The target was a DUF4219 domain-containing protein from Pseudogymnoascus.

Target sequence: MSPIPPQYSIYKLKNPDNFEEWRSQLQAILLITDPDAWDTVALGVETLKERDLPPRDYDRSSKIALGWMLLTMEPSKRGSYRQMKNPNELMRLLFSHFTTKFTVWGSFEDFIGEAEA

Starting nanobody (VHH), numbered sequentially rather than by an antibody scheme: EVQLLESGGGEVQPGGSLRLSCAASGFISNVIYRSWYRQAPGKQREWVSTIYSGGRIRYAESVKGRFTISRDNAKNTLYLQMSSLRAEDTAVYYCATLFFRDGESGVTLSDYWGQGTLVTVKP

Computed backbone of the complex, before any changes:
Amino acid sequence: MSPIPPQYSIYKLKNPDNFEEWRSQLQAILLITDPDAWDTVALGVETLKERDLPPRDYDRSSKIALGWMLLTMEPSKRGSYRQMKNPNELMRLLFSHFTTKFTVWGSFEDFIGEAEA
Amino acid sequence: EVQLLESGGGEVQPGGSLRLSCAASGFISNVIYRSWYRQAPGKQREWVSTIYSGGRIRYAESVKGRFTISRDNAKNTLYLQMSSLRAEDTAVYYCATLFFRDGESGVTLSDYWGQGTLVTVKP
């Protein structure tokens, strides 16, 4: 695991125009900070626990993911989402709020799966 | 600005043990993880071990079972307990701390590095 180069900066989520770039940067930062955190966003803790042999601490990874998502939102937007406890549900909600009729993504799974490729 | 200083290096016989320390000169907020790296003469720097702020620990395969990373947050100090040392463990050992700064427009990741401490395992 190499240290992150200093060029890793993430601009805060502001509006639909930077949502896809924000998601891509968030994925990178989560992979750096915790190996399971992105999967808690993309698949969700319950799905991961069903697959896990041996057990991993997905609850902690989930809290790490949620913390980064909230931290990287513009402060004025955090109030609407501060009560969310599930990073997968939060990302699905953000997808529904921040996608427009001009997006190429047909579904959340397409959005998350293409980023994972 | 925080400075990291490694200590505890020296010469040791094969099979021996050493404990490295990395003291920080001040408080580092927003730590993501702290790590040990090493660089043998003529080789690229390689990762040894990481402890994440939440306590999760990882090791390079070459040191698993022989090295133990730990920390004392009250003293701002990172440790590496090395045992069963081998000639190929000879290197300058560096500590590093990755942290973030929360700005109005974005979040930036940055790191601090120490100057290194030499570990020599006699042939």
């Amino acid at each position: 695991m190499s240290p992150i180069p200093p060029q890793y900066s993430i601009y805060k989520l502001k509006n639909p125009d930077n949502f896809e770039e924000w998601r891509s940067q968030l994925q990178a930062i989560l992979l750096i900070t915790d190996p399971d955190a992105w999967d808690t966003v993309a698949l969700g803790v319950e799905t991961l626990k069903e697959r896990d042999l041996p057990p991993r601490d997905y609850d902690r990874s989930s809290k790490i993911a949620l913390g980064w998502m909230l931290l990287t939102m513009e402060p004025s937007k955090r109030g609407s989402y501060r009560q969310m406890k599930n990073p997968n549900e939060l990302m699905r909600l953000l997808f529904s709020h921040f996608t427009t009729k001009f997006t190429v993504w047909g579904s959340f799974e397409d959005f998350i799966g293409e980023a994972e490729a | 600005e925080v400075q990291l200083l490694e200590s505890g290096g020296g010469e040791v016989q094969p099979g021996g043990s050493l404990r490295l320390s990395c003291a920080a000169s001040g408080f580092i907020s927003n730590v993501i993880y702290r790590s040990w790296y090493r660089q043998a003469p003529g080789k690229q720097r390689e990762w040894v071990s990481t402890i994440y702020s939440g306590g999760r620990i990882r090791y390079a395969e070459s040191v698993k079972g022989r090295f133990t990373i730990s920390r004392d947050n009250a003293k701002n100090t990172l440790y590496l307990q090395m045992s069963s040392l081998r000639a190929e463990d000879t290197a300058v050992y560096y500590c590093a701390t990755l942290f973030f700064r929360d700005g109005e427009s974005g979040v930036t990741l940055s790191d601090y590095w120490g100057q290194g401490t030499l570990v020599t395992v006699k042939p």

All structures and effects described here were computed, so prediction, not experiment, settled each outcome.

The first variant made two swaps in the binder's CDR3, F100->Y/D111->S. F100 had rested against target W68 and L71, while D111 had only grazed target I4. The pair was computed to be favorable, and the variant became the parent. Y100 kept the same partners, while S111 packed against target I4 and hydrogen-bonded to the backbone of P5 and P6. Binder Y33 gained contact with target M1 and I4, although CDR2 lost some packing. Removing a charge beside this largely nonpolar stretch may have helped, but neither swap was tested alone.

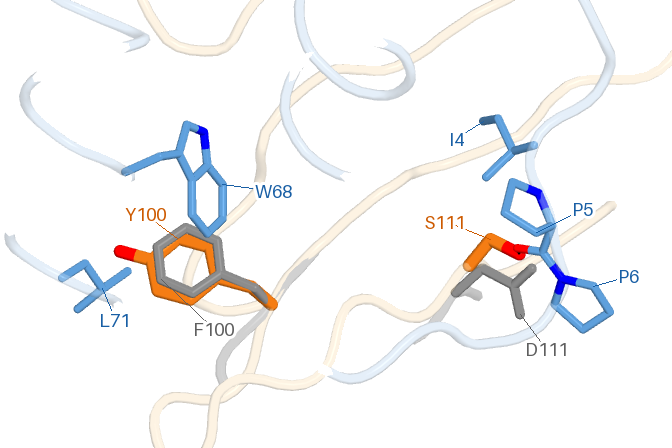
F100->Y/D111->S is shown with target I4, P5, P6, W68 and L71, with old side chains in gray, new ones in orange and target residues in blue. Here and below, any dashes link polar atoms that lie close in one sampled model; only those that persist from model to model count as bonds in the text.

S105->Y altered a CDR3 residue whose backbone was hydrogen-bonded to that of target K12. This swap was computed to be favorable and was carried forward. The backbone bond persisted, the ring found no new partner, and binder L98 lost its packing against target I4, so the contacts did not explain the gain.

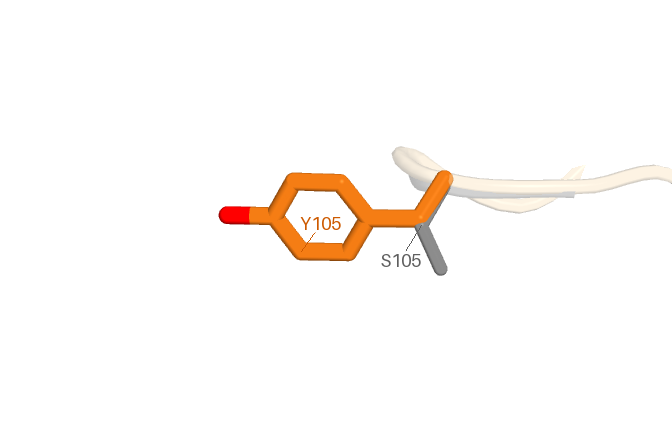
S105->Y is shown with no target residue near enough to be drawn.

In G103->A/L109->Q, both swaps fell in CDR3. The G103 backbone had bonded to target K12, and L109 had paired with the backbone of target Y8 while setting its side chain among target I29, I32 and W68. The combination was computed to be strongly unfavorable. No reliable pose emerged. A polar amide would plausibly suit that hydrophobic patch poorly, though losing the flexible glycine could also have contributed.

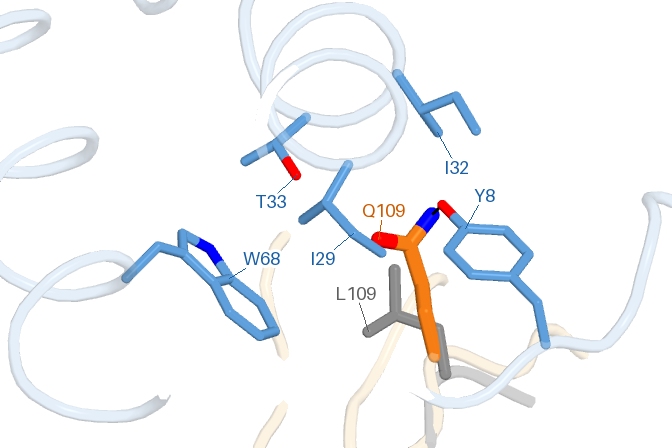
L109->Q is shown with target Y8, I29, I32, T33 and W68.

The CDR2 swap R56->K replaced a binder arginine that lay near the like charge of target R60. It was computed to be unfavorable. The lysine only brushed target D34, and binder Y33 lost its hydrogen bond to the backbone of target I32, despite some added packing in CDR3. Because lysine kept the positive charge, the difference may have lain in arginine's longer reach or flat guanidinium group.

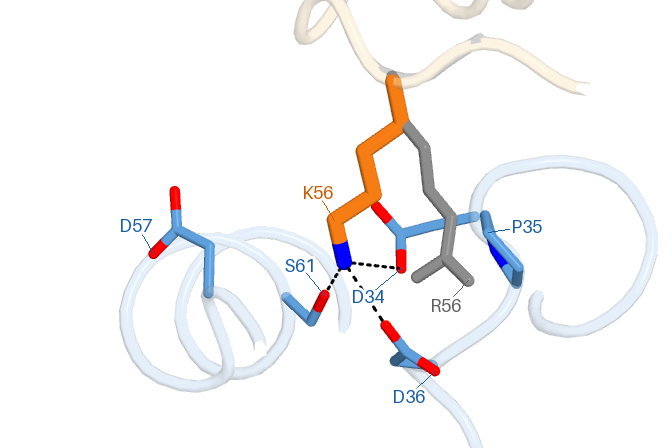
R56->K is shown near target D34, P35, D36, D57 and S61, with the old binder laid onto the new pose.

Y33->S changed a CDR1 tyrosine that had lain against target M1 and I4 and bonded to the backbone of target I32. The computed effect was strongly unfavorable. Serine made no lasting contact with the target. It retained a hydroxyl, but was probably too short to reach the backbone partner or cover the nonpolar side chains of the target's N-terminus.

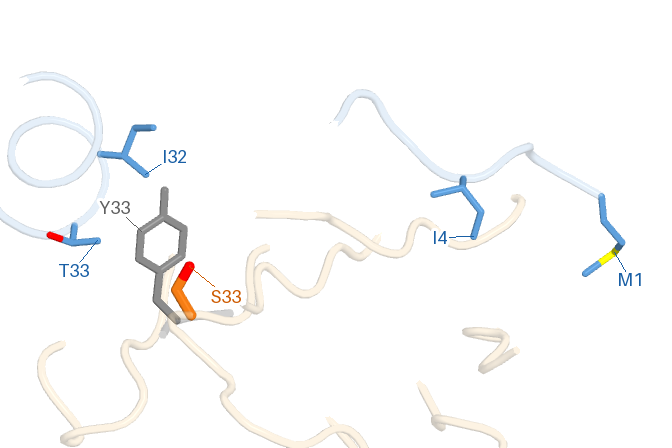
Y33->S is shown with target M1, I4, I32 and T33.

In CDR3, D102 had formed a salt bridge with target K12. The swap D102->W was computed to be highly unfavorable, and the binder could not be placed with confidence. Loss of the charge pair was a likely cause, possibly compounded by the difficulty of fitting an indole into this part of the loop.

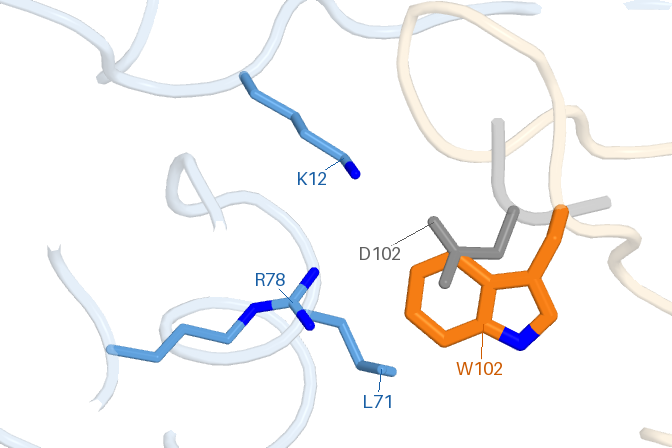
D102->W is shown beside target K12, L71 and R78.

L98->P came near the start of CDR3, where the leucine had made only light contact with target I4 and I32. This variant was computed to be strongly unfavorable. It gave no dependable model of the complex. With so little direct contact at stake, the cause may have been structural: proline lacks a backbone NH and restricts the chain, which could have misdirected the loop.

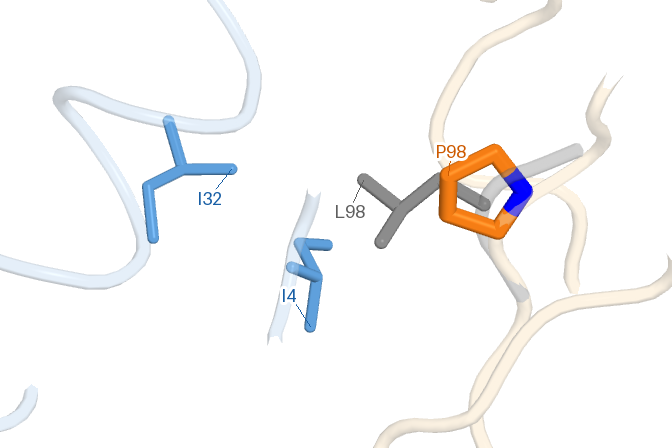
L98->P is shown with target I4 and I32.

Farther along CDR3, G106->V added a branched side chain where glycine had skimmed target I10, Y11 and K12. The swap was computed to be very unfavorable, leaving the pose uncertain. Position 106 lay between binder residues that paired with the target's backbone, and that close approach may have required glycine's small size or conformational freedom.

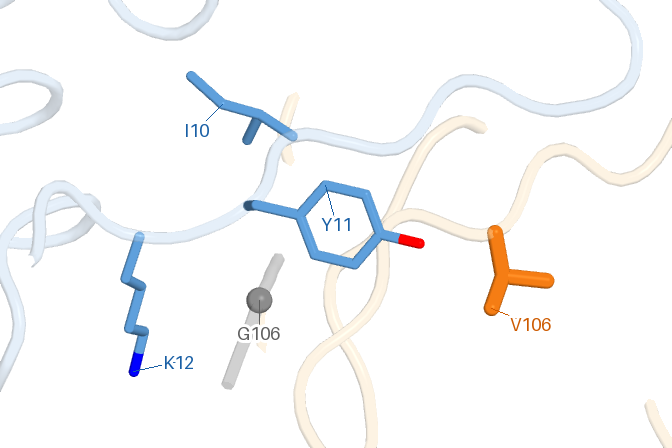
G106->V is shown against target I10, Y11 and K12, with the variant laid onto the parent's pose.

G106->K put a long, flexible, charged side chain on the same glycine beside target I10 to K12. Its effect was computed to be strongly unfavorable. The binder shifted, the lysine found no stable partner, and binder Y33 lost its contacts with target M1 and I32. That both valine and lysine fared badly suggested that the position tolerated little besides glycine.

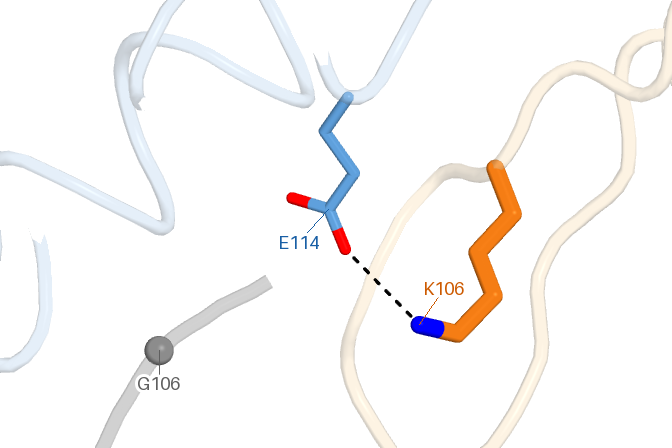
G106->K is shown with target E114, with the old binder laid onto the new pose.

The CDR3 variant E104->I/Y105->W replaced a glutamate at the fringe of target K12 and the tyrosine whose backbone paired with that lysine. Together the swaps were computed to be unfavorable. Both local contacts survived and binder V107 gained packing against target W68, but binder Y33 lost its packing with target M1, and binder S111 its bond to target P5. The new side chains may have disturbed the fit at a distance, though their effects could not be separated.

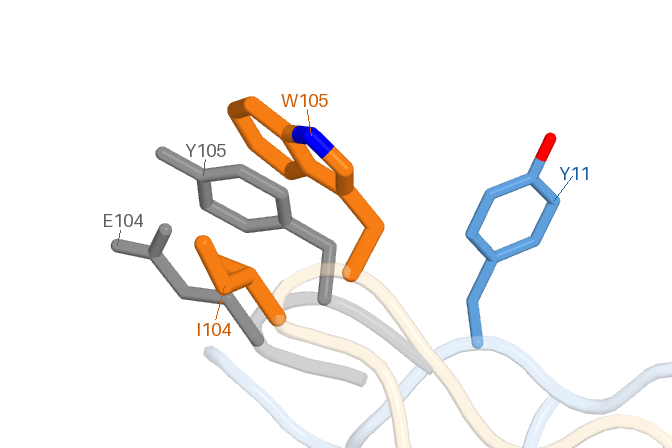
E104->I/Y105->W is shown with target Y11.

G54->D introduced a carboxylate at a CDR2 position that had made no consistent contact with the target. The swap was computed to be favorable, and this variant became the parent. D54 formed a salt bridge with target R60. Binder R58 gained another with target D34, while also coming near R60. The aspartate probably helped by offsetting positive charge where binder and target arginines gathered.

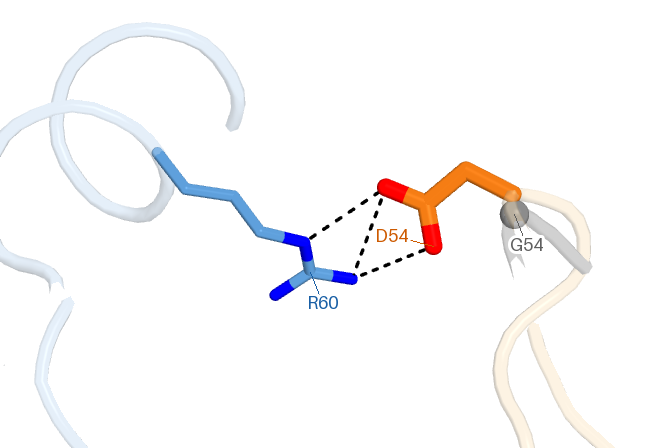
G54->D is shown with target R60.

Y33->W enlarged the CDR1 ring, which in this parent touched target M1, I4 and T33 and bonded to the backbone of target I32. The result was computed to be unfavorable. Tryptophan preserved those contacts except the one with M1. Binder L109 lost its packing against target I32, and the salt bridge to target D34 passed from binder R58 to binder R56. Taken with the serine variant, this suggested a site fitted to a ring of tyrosine's size.

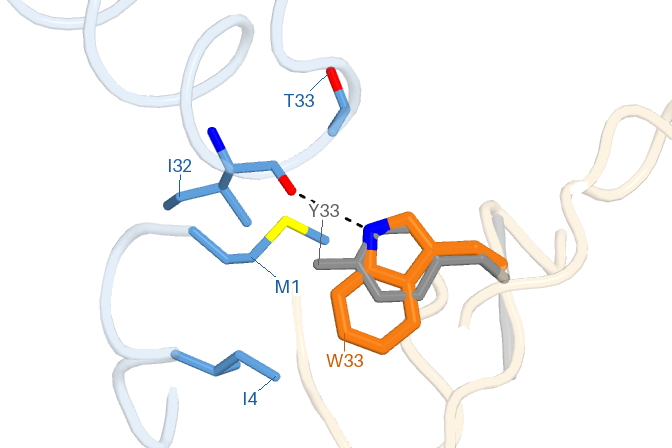
Y33->W is shown among target M1, I4, I32 and T33.

D102->T/S111->D removed one CDR3 carboxylate and restored another from the starting design. D102 had paired with the charge of target K12, and S111 with the backbone of target P6. The variant was computed to be strongly unfavorable. D111 kept the backbone bond, but T102 had no salt bridge and merely grazed target L71. The lost charge pair was a plausible cause, consistent with D102->W, although the returning charge at 111 may have shared the blame.

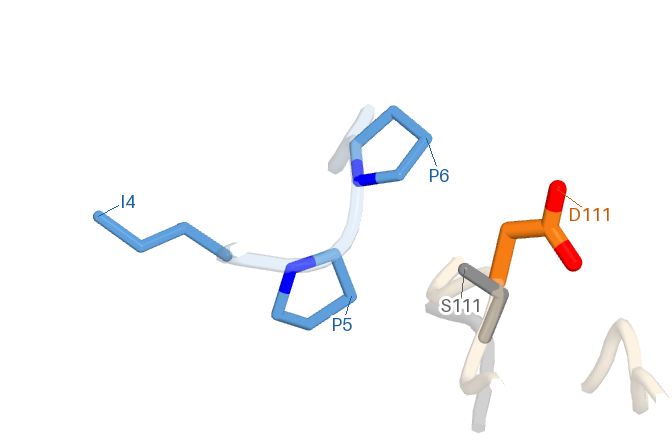
S111->D is shown with target I4, P5 and P6.

In CDR1, binder I32 had nestled against target T33 and W68. Swapping it, I32->S, was computed to be highly unfavorable. Serine scarcely reached either residue, and binder R58 lost its salt bridge with target D34. A small polar side chain presumably left uncovered a surface that the branched hydrocarbon had shielded from water.

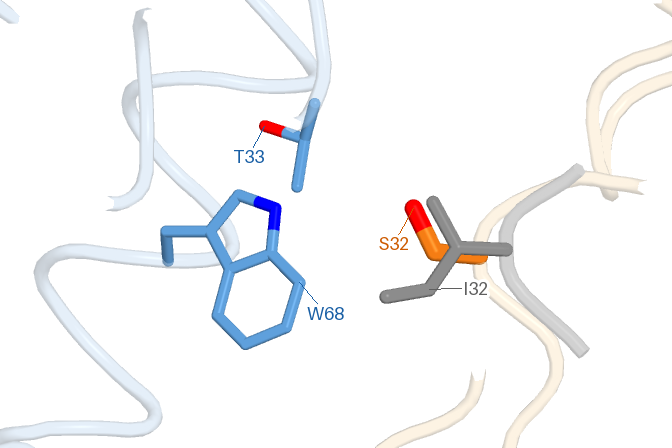
The binder swap I32->S is shown with target T33 and W68.

V107->L added a methylene to a CDR3 residue that had paired with the backbone of target I10 and packed against target L71 and T72. The computed effect was strongly unfavorable. Leucine kept the backbone bond and the L71 contact but exchanged T72 for W68. Elsewhere, binder Y33 lost its contacts with target I32 and T33, and binder R58 its salt bridge. With the backbone held in place, the extra bulk may have nudged the rest of the binder out of position.

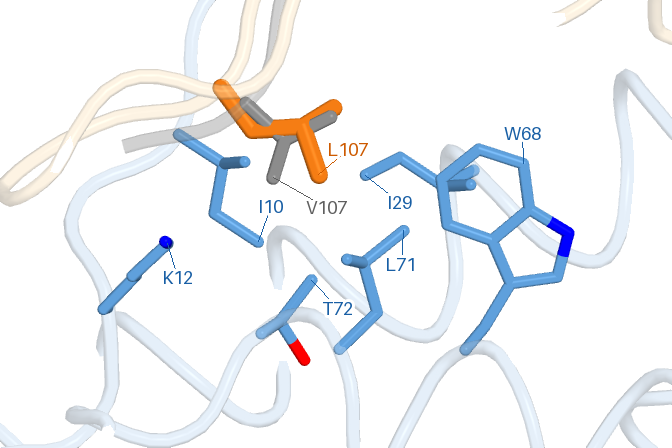
V107->L is shown with target I10, K12, I29, W68, L71 and T72.

D54->S/V107->Y changed both the CDR2 partner of target R60 and the CDR3 valine that lay against target I10, L71 and T72. The pair was computed to be very unfavorable. No trustworthy pose was obtained. Serine could not supply the salt bridge, and tyrosine was probably too large where even leucine had fared badly, but the share of each remained unknown.

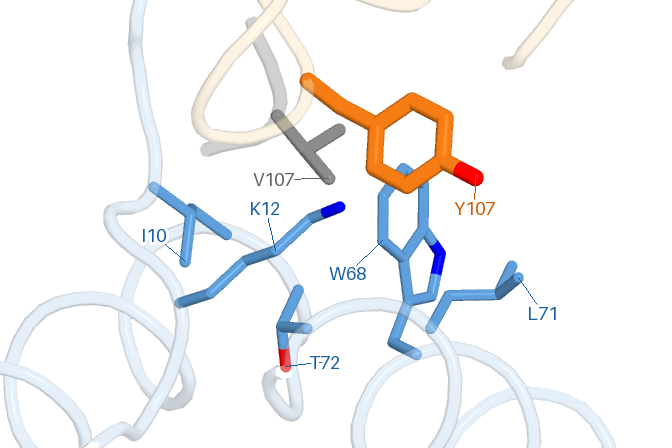
V107->Y is shown with target I10, K12, W68, L71 and T72.

The best design overall carried G54->D/F100->Y/S105->Y/D111->S. It was computed to be far more favorable than the starting nanobody, and its interface was predicted with confidence.

Final sequence: EVQLLESGGGEVQPGGSLRLSCAASGFISNVIYRSWYRQAPGKQREWVSTIYSDGRIRYAESVKGRFTISRDNAKNTLYLQMSSLRAEDTAVYYCATLFYRDGEYGVTLSSYWGQGTLVTVKP

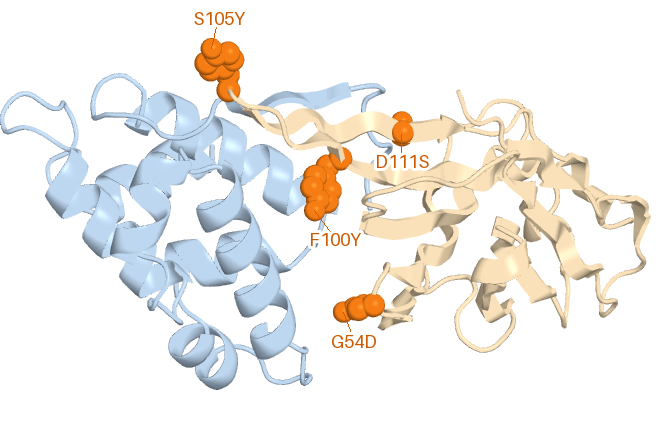
The final complex is shown with the target in pale blue, the binder in pale orange and the side chains of G54->D/F100->Y/S105->Y/D111->S as orange spheres.

The predictions favored a binder whose CDR3 ran alongside the target's N-terminal strand, with the backbones of binder residues 105, 107, 109 and 111 bonded to target K12, I10, Y8 and P6. Against the target's helices, they favored closely fitted hydrophobic side chains: valine at binder position 107, isoleucine at 32 and probably leucine at 109. Tyrosine was preferred at binder position 33, where it covered target M1 and I4. Aspartates at 54 and 102 supplied the charges to meet target R60 and K12, and arginine was preferred to lysine at binder position 56. Binder Y100 and S111 were supported only as a pair, and Y105 without a clear structural reason.

The changes to avoid, by the same predictions, were a bulky replacement for binder G106, proline at 98, extra volume at 33 or 107, a small polar residue at 32 or 33, and loss of the carboxylate at 102.